A phenylalanine sits on a helix of our target, the ribonuclease VapC from Actinomycetota, with leucines nearby and acidic and basic side chains around them. This is the site for our binder, a 71-residue miniprotein. Everything I describe, the structures as well as the effects on binding, is computed and has not been measured.

Here is the target: MPEAVVLDAYAVLAFLDDEPGAEAVAEVLRSGEPWMTLVNLGEVAYIVECERGVEAAEEVWANLRAQERPGGGQAIRWLDVDEVLVRAAAKIKAGGGVSYADSFAAAAARILGCPVMTGDREFAVVEAAGIVVHWLPPPRVDAPVASGPMTG

And here is the starting binder: MFRRDGEGNDVMVRLEFLDELERLSAEEGLSPATIERYRAFYRALMKEIHAEGLRATPETFLEAFRAWRAQ

Folding the sequences together gives this model.
């Protein structure tokens, strides 16, 4: 049965961009119990802003925050960025090897007692610390090196 | 009709496209190769839409997909 899963920015971007693992994220959004923190939403937002501008980032923000999804998909649940979460994230960050934003997704997973869904290799460090990771596949290899950006 | 203004919804575009693929696969028995071709269409079209500063909704995207598929 689909259960609670924390999504980080990697998972959301893989879903939006149809990278490997997009279907697993879609299944969570259809019928699972997706969770995020606003810190990780901010990471999605700045990546989208860098690539597509502020209007695109605001649109993605609103769409991810939406409380209803036509066709029966599940709204993302938001773990409040409160003192409990911040202290847990800081402790994970102090262990090293992960970004502060990733530490929030890991801390959310620990607090909720559920996996984090990601393909971001930094999470191997937090997996070793006992946080369950639902690994997404590695990125697609779209262009072979021999026929790369062209030589032609 | 992709437009520069108005509302877009990439989350719902993605979900409804995947729903459409499931429906087509159930109804027509799509091969894995055909499914991957359809997913490549999604990636290519969304990349073009985003590069042009345009917006997609599930309705506009699925209309384009169905038209492309019918060729």
């Amino acid at each position: 049965m689909p259960e609670a899963v924390v999504l980080d920015a990697y998972a959301v971007l893989a879903f939006l961009d149809d990278e490997p693992g997009a279907e697993a994220v879609a299944e969570v959004l259809r019928s699972g119990e997706p969770w995020m923190t606003l810190v990780n939403l901010g990471e999605v937002a700045y990546i989208v802003e860098c690539e597509r501008g502020v209007e695109a980032a605001e649109e993605v923000w609103a769409n991810l925050r939406a409380q209803e999804r036509p066709g029966g998909g599940q709204a993302i649940r938001w773990l409040d960025v409160d003192e409990v979460l911040v202290r847990a994230a800081a402790k994970i960050k102090a262990g090293g090897g992960v970004s502060y934003a990733d530490s929030f997704a890991a801390a959310a997973a620990r607090i909720l007692g559920c996996p984090v869904m990601t393909g971001d290799r930094e999470f191997a460090v937090v997996e070793a610390a006992g946080i369950v990771v639902h690994w997404l596949p590695p990125p697609r290899v779209d262009a072979p090196v021999a026929s790369g950006p062209m030589t032609g | 009709m992709f437009r520069r203004d108005g509302e877009g919804n990439d989350v719902m575009v993605r979900l409804e496209f995947l729903d459409e693929l499931e429906r087509l696969s159930a109804e027509e028995g799509l091969s894995p190769a055909t499914i991957e071709r359809y997913r490549a269409f999604y990636r290519a079209l969304m990349k073009e839409i985003h590069a042009e500063g345009l917006r997609a909704t599930p309705e506009t995207f699925l209309e384009a997909f169905r038209a492309w598929r019918a060729q």

Helix 1 of the binder lays V11, R14 and L15 against that phenylalanine, target F15. Helix 2 gathers R39, Y42 and R43 around target D18, while binder loops reach target E55, E59 and N63. Each mutant is made from the best design so far and compared with it.

We begin with a pair of loop mutations, N9D and R55S, and the modelled interface improves. Binder residue 9 gives up its hydrogen bond to target N63 but still rests against it, and a backbone hydrogen bond to N63 passes from binder G8 to D10. S55 only grazes target E59, whereas the arginine formed salt bridges with E55 and E59. These contacts don't explain the gain, and we cannot credit either mutation alone. Both are carried forward.

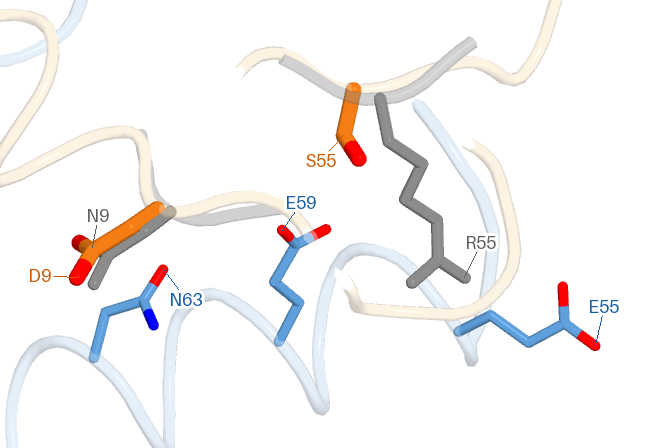
N9D and R55S are shown near target E55, E59 and N63, with old side chains in gray, new ones in orange and target residues in blue. Each close-up shows one of several predicted models, with close polar atoms joined by dashes; some don't hold up in repeat predictions, and the text doesn't count them.

On helix 2, R43H is predicted to weaken binding greatly. The arginine makes a salt bridge with target D18 and leans on target R140 despite their like charges. With histidine, the binder has no reliable placement. A shorter, mostly neutral side chain probably cannot replace the pairing with D18.

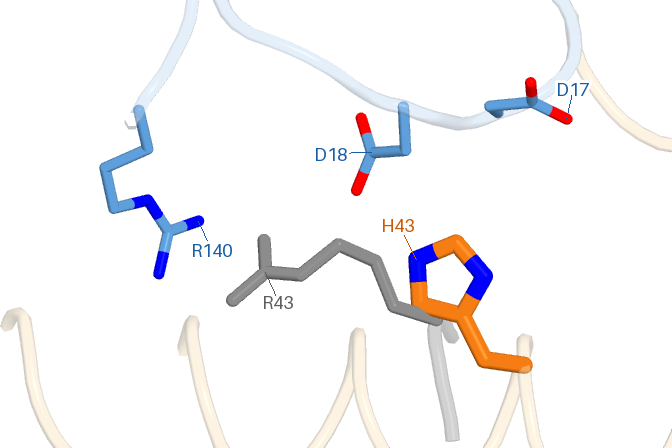
R43H is shown with target D17, D18 and R140.

Earlier on the same helix we try E36M, and computed binding goes down sharply. In the best design so far, binder E36 forms a salt bridge with target R140. Methionine has the length but no charge, and it finds no lasting partner. The glutamate may also offset repulsion between R140 and the binder's own R39 and R43.

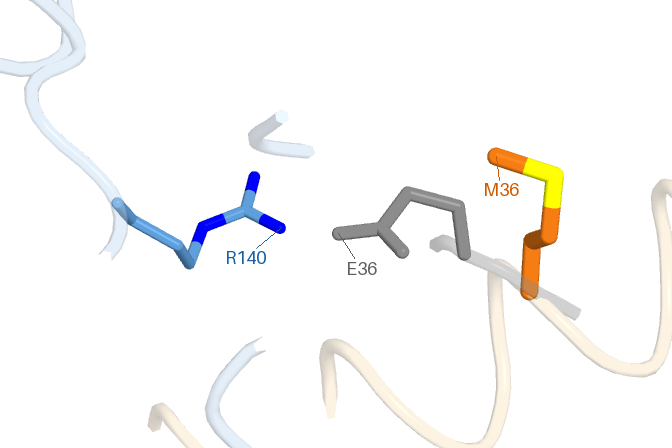
E36M is shown beside target R140.

The next mutant combines V11I on helix 1 with R39H on helix 2, and predicted binding is much reduced. Isoleucine keeps the valine's contacts with target F15, L64 and N63 and adds R69. Histidine hydrogen-bonds to target D18, but the arginine's salt bridges to D18 and E23 disappear. Binder D10 also loses its backbone bond to target N63 and sits near the like-charged E59. Lost charge pairing or crowding at position 11 could be responsible, and this mutant cannot separate them.

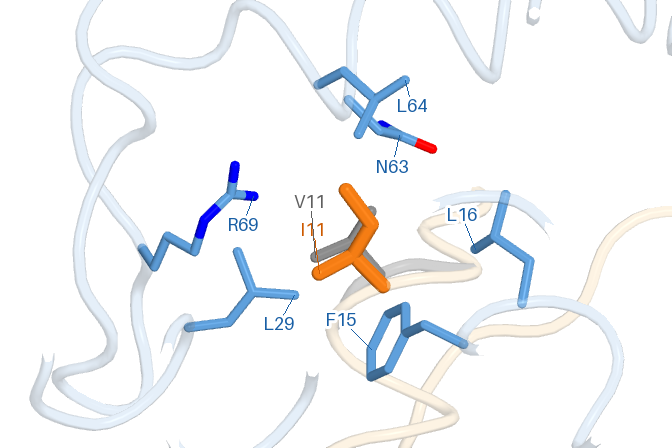
V11I is shown among target F15, L16, L29, N63, L64 and R69.

With E36Y, the modelled interface deteriorates severely. The salt bridge to target R140 is gone, and no dependable bound arrangement emerges. An aromatic ring can stack against arginine, but here that seems to be no substitute for a negative charge.

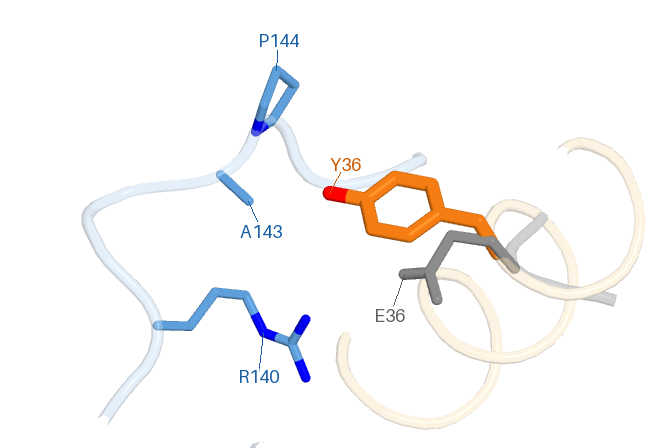
E36Y is shown with target R140, A143 and P144.

Toward the far end of helix 2, H50D is predicted to diminish binding by a wide margin. The histidine lies against target R52 and hydrogen-bonds to it. You might expect aspartate to suit an arginine, yet the binder's position becomes uncertain. The ring's reach and packing surface may matter more here than an opposite charge.

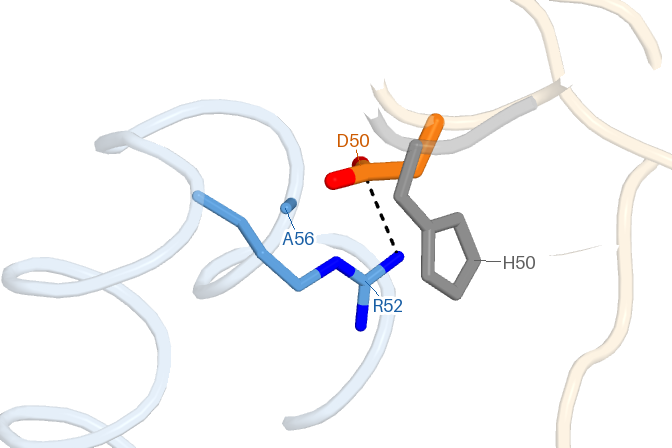
H50D is shown with target R52 and A56.

Back on helix 1, D19E leaves predicted binding essentially unchanged. The aspartate has a salt bridge with target R30, which the longer glutamate does not maintain. That bridge seems to contribute little, perhaps because binder E22 also pairs with R30. We keep D19.

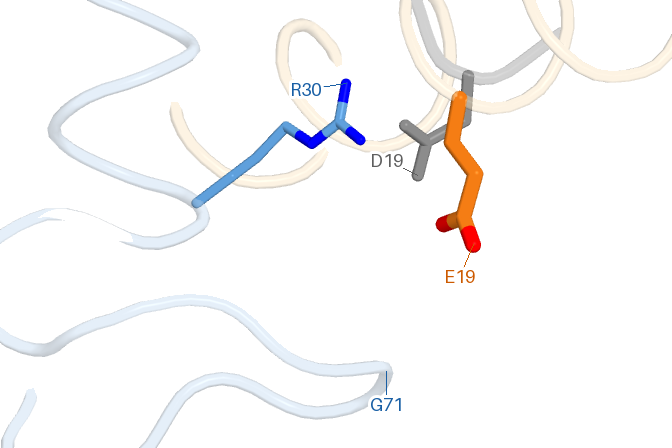
D19E is shown near target R30 and G71.

One turn along comes the opposite swap, E22D, and computed binding goes down. Either acid makes the salt bridge to target R30, so the local contacts don't explain it. Elsewhere, binder D10 comes close to target E59, which suggests a small shift that brings like charges together.

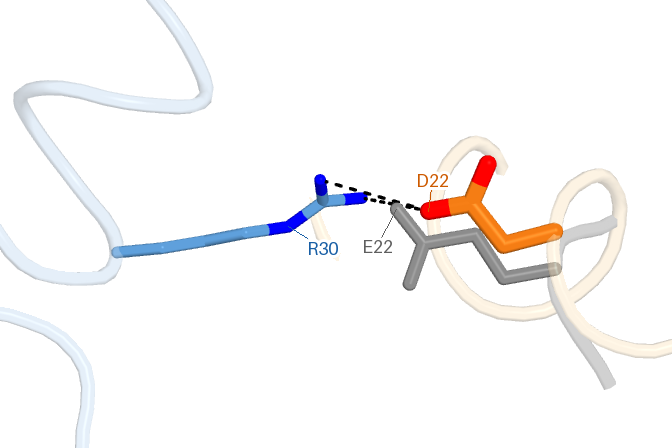
E22D is shown beside target R30.

Now take E36A, which is predicted to weaken binding. Alanine loses the link to target R140. Meanwhile binder D5 gains a salt bridge with target R52 and touches A56, though it also approaches the acidic E59. These new contacts might be why the loss is milder than with methionine or tyrosine. All three replacements remove the charge at position 36, and all fall behind glutamate.

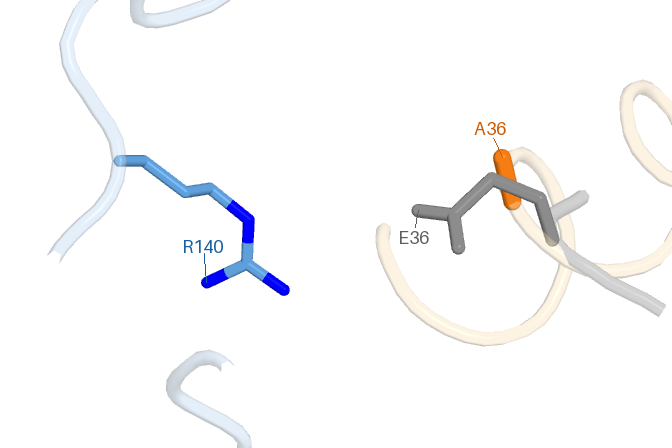
E36A is shown beside target R140.

When R14N on helix 1 is paired with the loop mutation S55V, predicted binding is greatly reduced. Binder R14 lies on target F15, hydrogen-bonds to its backbone and forms a salt bridge with target D18, while S55 only skims target E59. The mutant has no well-defined position on the target. Asparagine may be too short for the arginine's contacts, but valine could also disturb the loop.

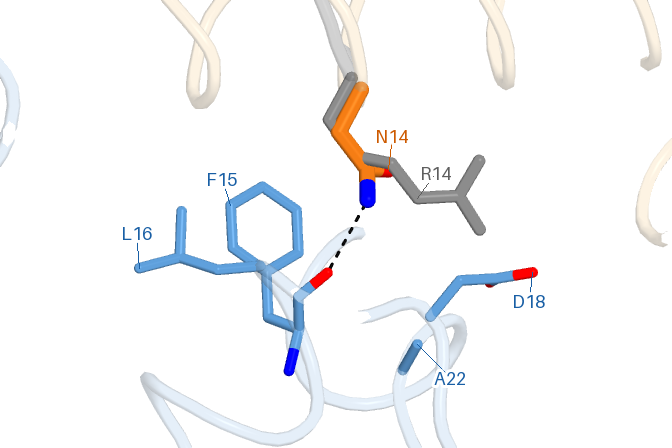
R14N is shown with target F15, L16, D18 and A22.

At the same helix position, R14Q is predicted to boost binding substantially. Glutamine preserves the packing on target F15 and the hydrogen bond to its backbone, and it meets target D18 with a hydrogen bond in place of the salt bridge. Binder G8 recovers its backbone bond to target N63, and binder L15 regains contact with target L29.

Why might a neutral residue do better? Binder R39 and R43 already supply positive charge to D18, so a smaller hydrogen-bond donor may let helix 1 settle with less crowding. Glutamine also reaches one carbon further than asparagine. The best design so far now carries N9D, R14Q and R55S.

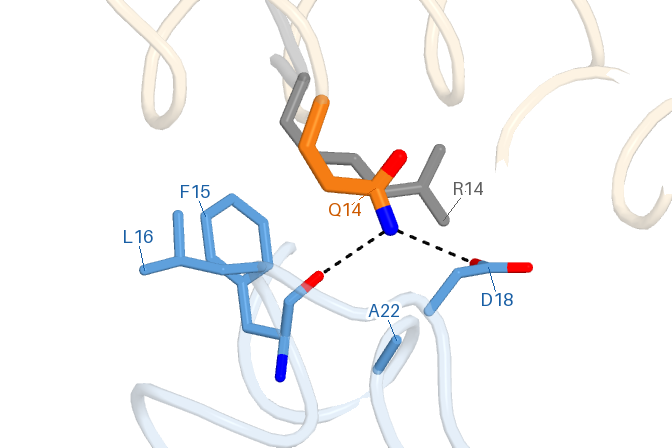
R14Q is shown with target F15, L16, D18 and A22.

From there we make L15A together with E36N, one on each interface helix, and the modelled interface deteriorates badly. The leucine covers target F15, A26 and L29, and the glutamate pairs with target R140. Without them, the binder cannot be placed with any certainty. Losing nonpolar bulk and losing the charge are both plausible causes, though only position 36 has been changed on its own.

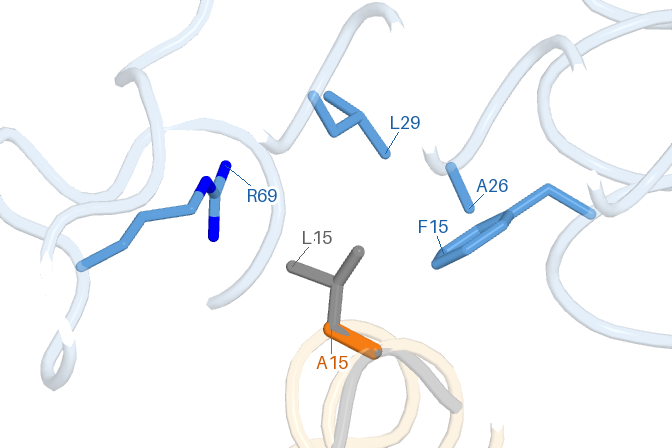
L15A is shown with the mutant laid onto the earlier design's pose, near target F15, A26, L29 and R69.

In the loop before helix 1, G6D leaves computed binding about where it was. Glycine and aspartate each just brush target E59, so the position appears too peripheral for the added charge to matter. G6 stays.

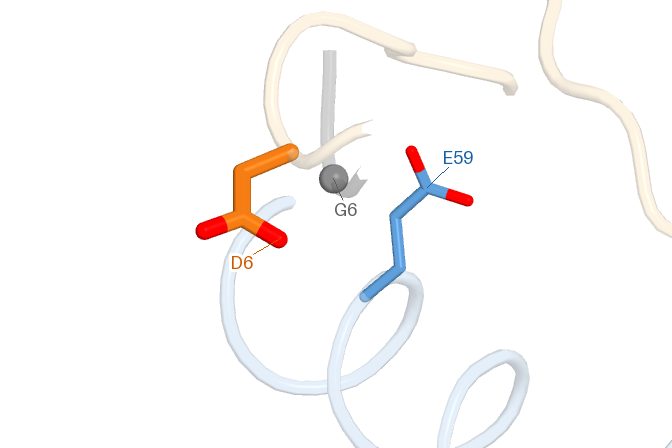
G6D is shown near target E59.

In that same loop we try D9S, and predicted binding is reduced. Serine makes a backbone hydrogen bond to target E59 but gives up the aspartate's packing against target N63. The hydrogen bonds from binder G8 to N63 and from binder S55 to E59 go too, as does the packing of binder R39 on target E23, and binder D10 draws near E59. I infer that D9 helps hold this loop in a useful shape.

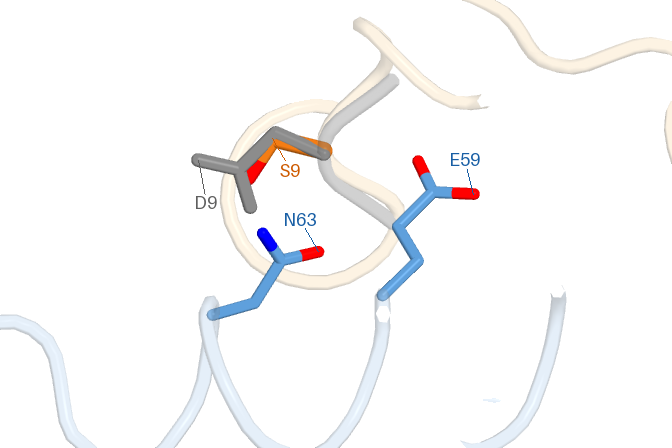
D9S is shown with target E59 and N63.

Combine D9S with Q14R, and computed binding goes down steeply. Where D9 rested on target N63 and Q14 engaged target F15 and D18, we now get no trustworthy complex. This agrees with the single mutants, in which serine at 9 and arginine at 14 were each the poorer option.

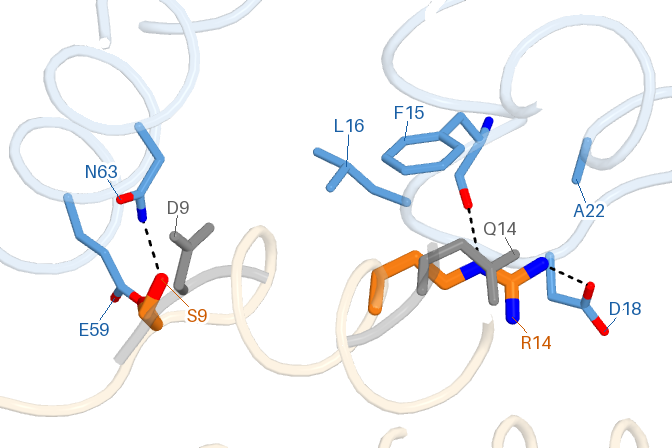
Q14R and D9S are shown with target F15, L16, D18, A22, E59 and N63.

A charge reversal on helix 1, E22R, makes no appreciable difference to predicted binding. In the best design so far, E22 no longer holds its earlier salt bridge to target R30, and arginine finds no stable partner either. Binder R39 picks up a hydrogen bond to the backbone of target E19, with no evident net benefit. We keep E22.

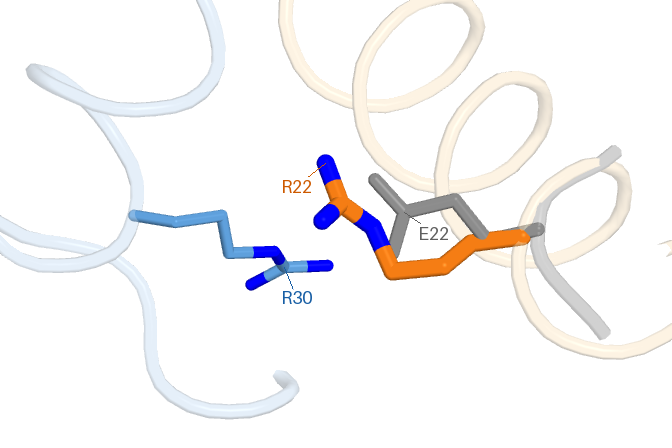
E22R is shown near target R30.

Next, F2W near the binder's N terminus and L15F on helix 1 are together predicted to diminish binding considerably. Neither residue at position 2 holds on to the target. The binder's new phenylalanine still meets target F15 and L29, but it leaves A26 and reaches R30 and G73. Binder V11 comes off target F15 and binder D10 loses its backbone bond to target N63, while binder D5 gains contacts with target R52, E55 and A56. The larger ring may be levering helix 1 out of place, although an effect of the tryptophan cannot be excluded.

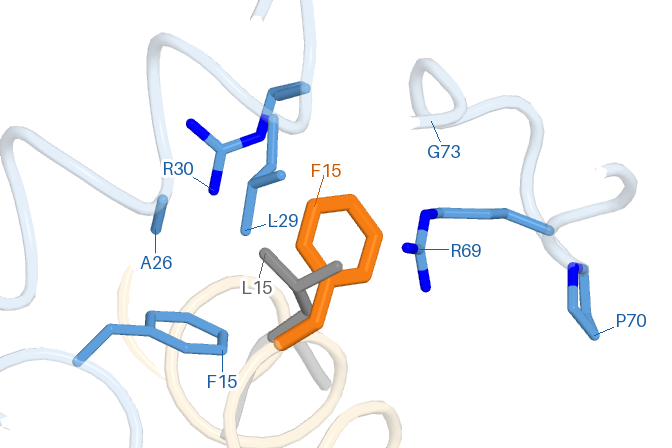
Binder mutation L15F is shown among target F15, A26, L29, R30, R69, P70 and G73.

With E22I on helix 1, the modelled interface deteriorates markedly. The glutamate has no persistent contact, whereas the isoleucine lies against target R110, with the binder docked in a different way. Since arginine is tolerated here, loss of the negative charge is an unlikely cause. An exposed nonpolar side chain may instead favor a competing, poorer arrangement.

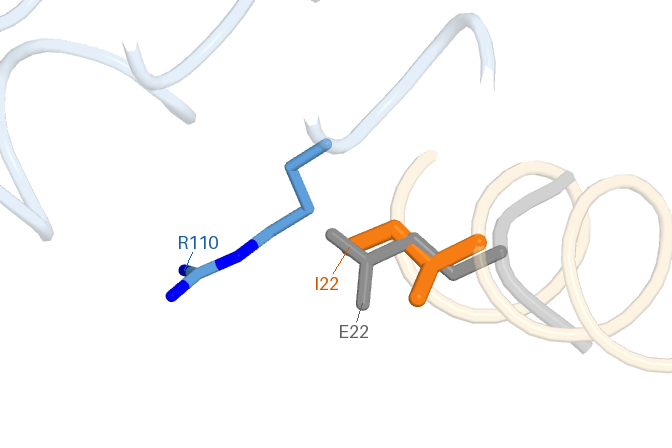
E22I is shown near target R110, with the old binder laid onto the new pose.

The best design overall is therefore the one carrying N9D, R14Q and R55S. Its predicted binding is greatly improved over the start, and its modelled interface is well defined.

Here is its sequence: MFRRDGEGDDVMVQLEFLDELERLSAEEGLSPATIERYRAFYRALMKEIHAEGLSATPETFLEAFRAWRAQ

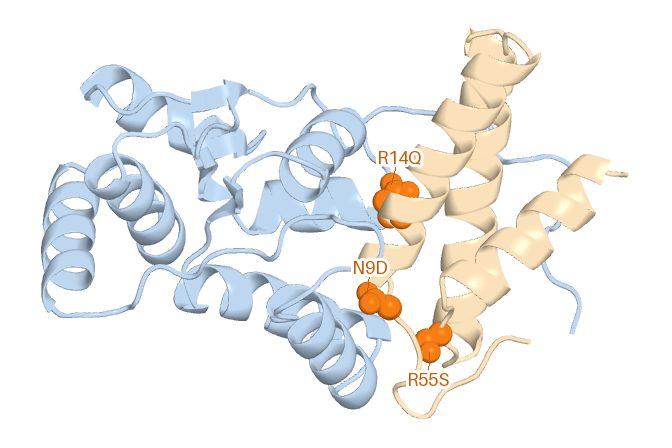
The whole final complex is shown with the target in pale blue, the binder in pale orange and the side chains that differ from the start as orange spheres.

So what does this target want from a binder? Around target F15, the predictions favor moderately sized aliphatic side chains, valine at binder position 11 and leucine at 15, although alternatives there were only tried alongside other mutations. At 14 they favor glutamine, a neutral donor that reaches both the backbone of target F15 and target D18. In the loops, they favor aspartate at 9, against target N63, accompanied by serine at 55.

On helix 2, the predictions favor glutamate at 36 for target R140, arginine at 43 and probably at 39 for target D18, and histidine at 50 against target R52. There is some freedom at binder positions 6, 19 and 22, but aspartate and isoleucine at 22 are disfavored. Above all, the predictions argue against removing the charges at 36 and 43, or trading the ring at 50 for a short acid simply because an arginine lies opposite.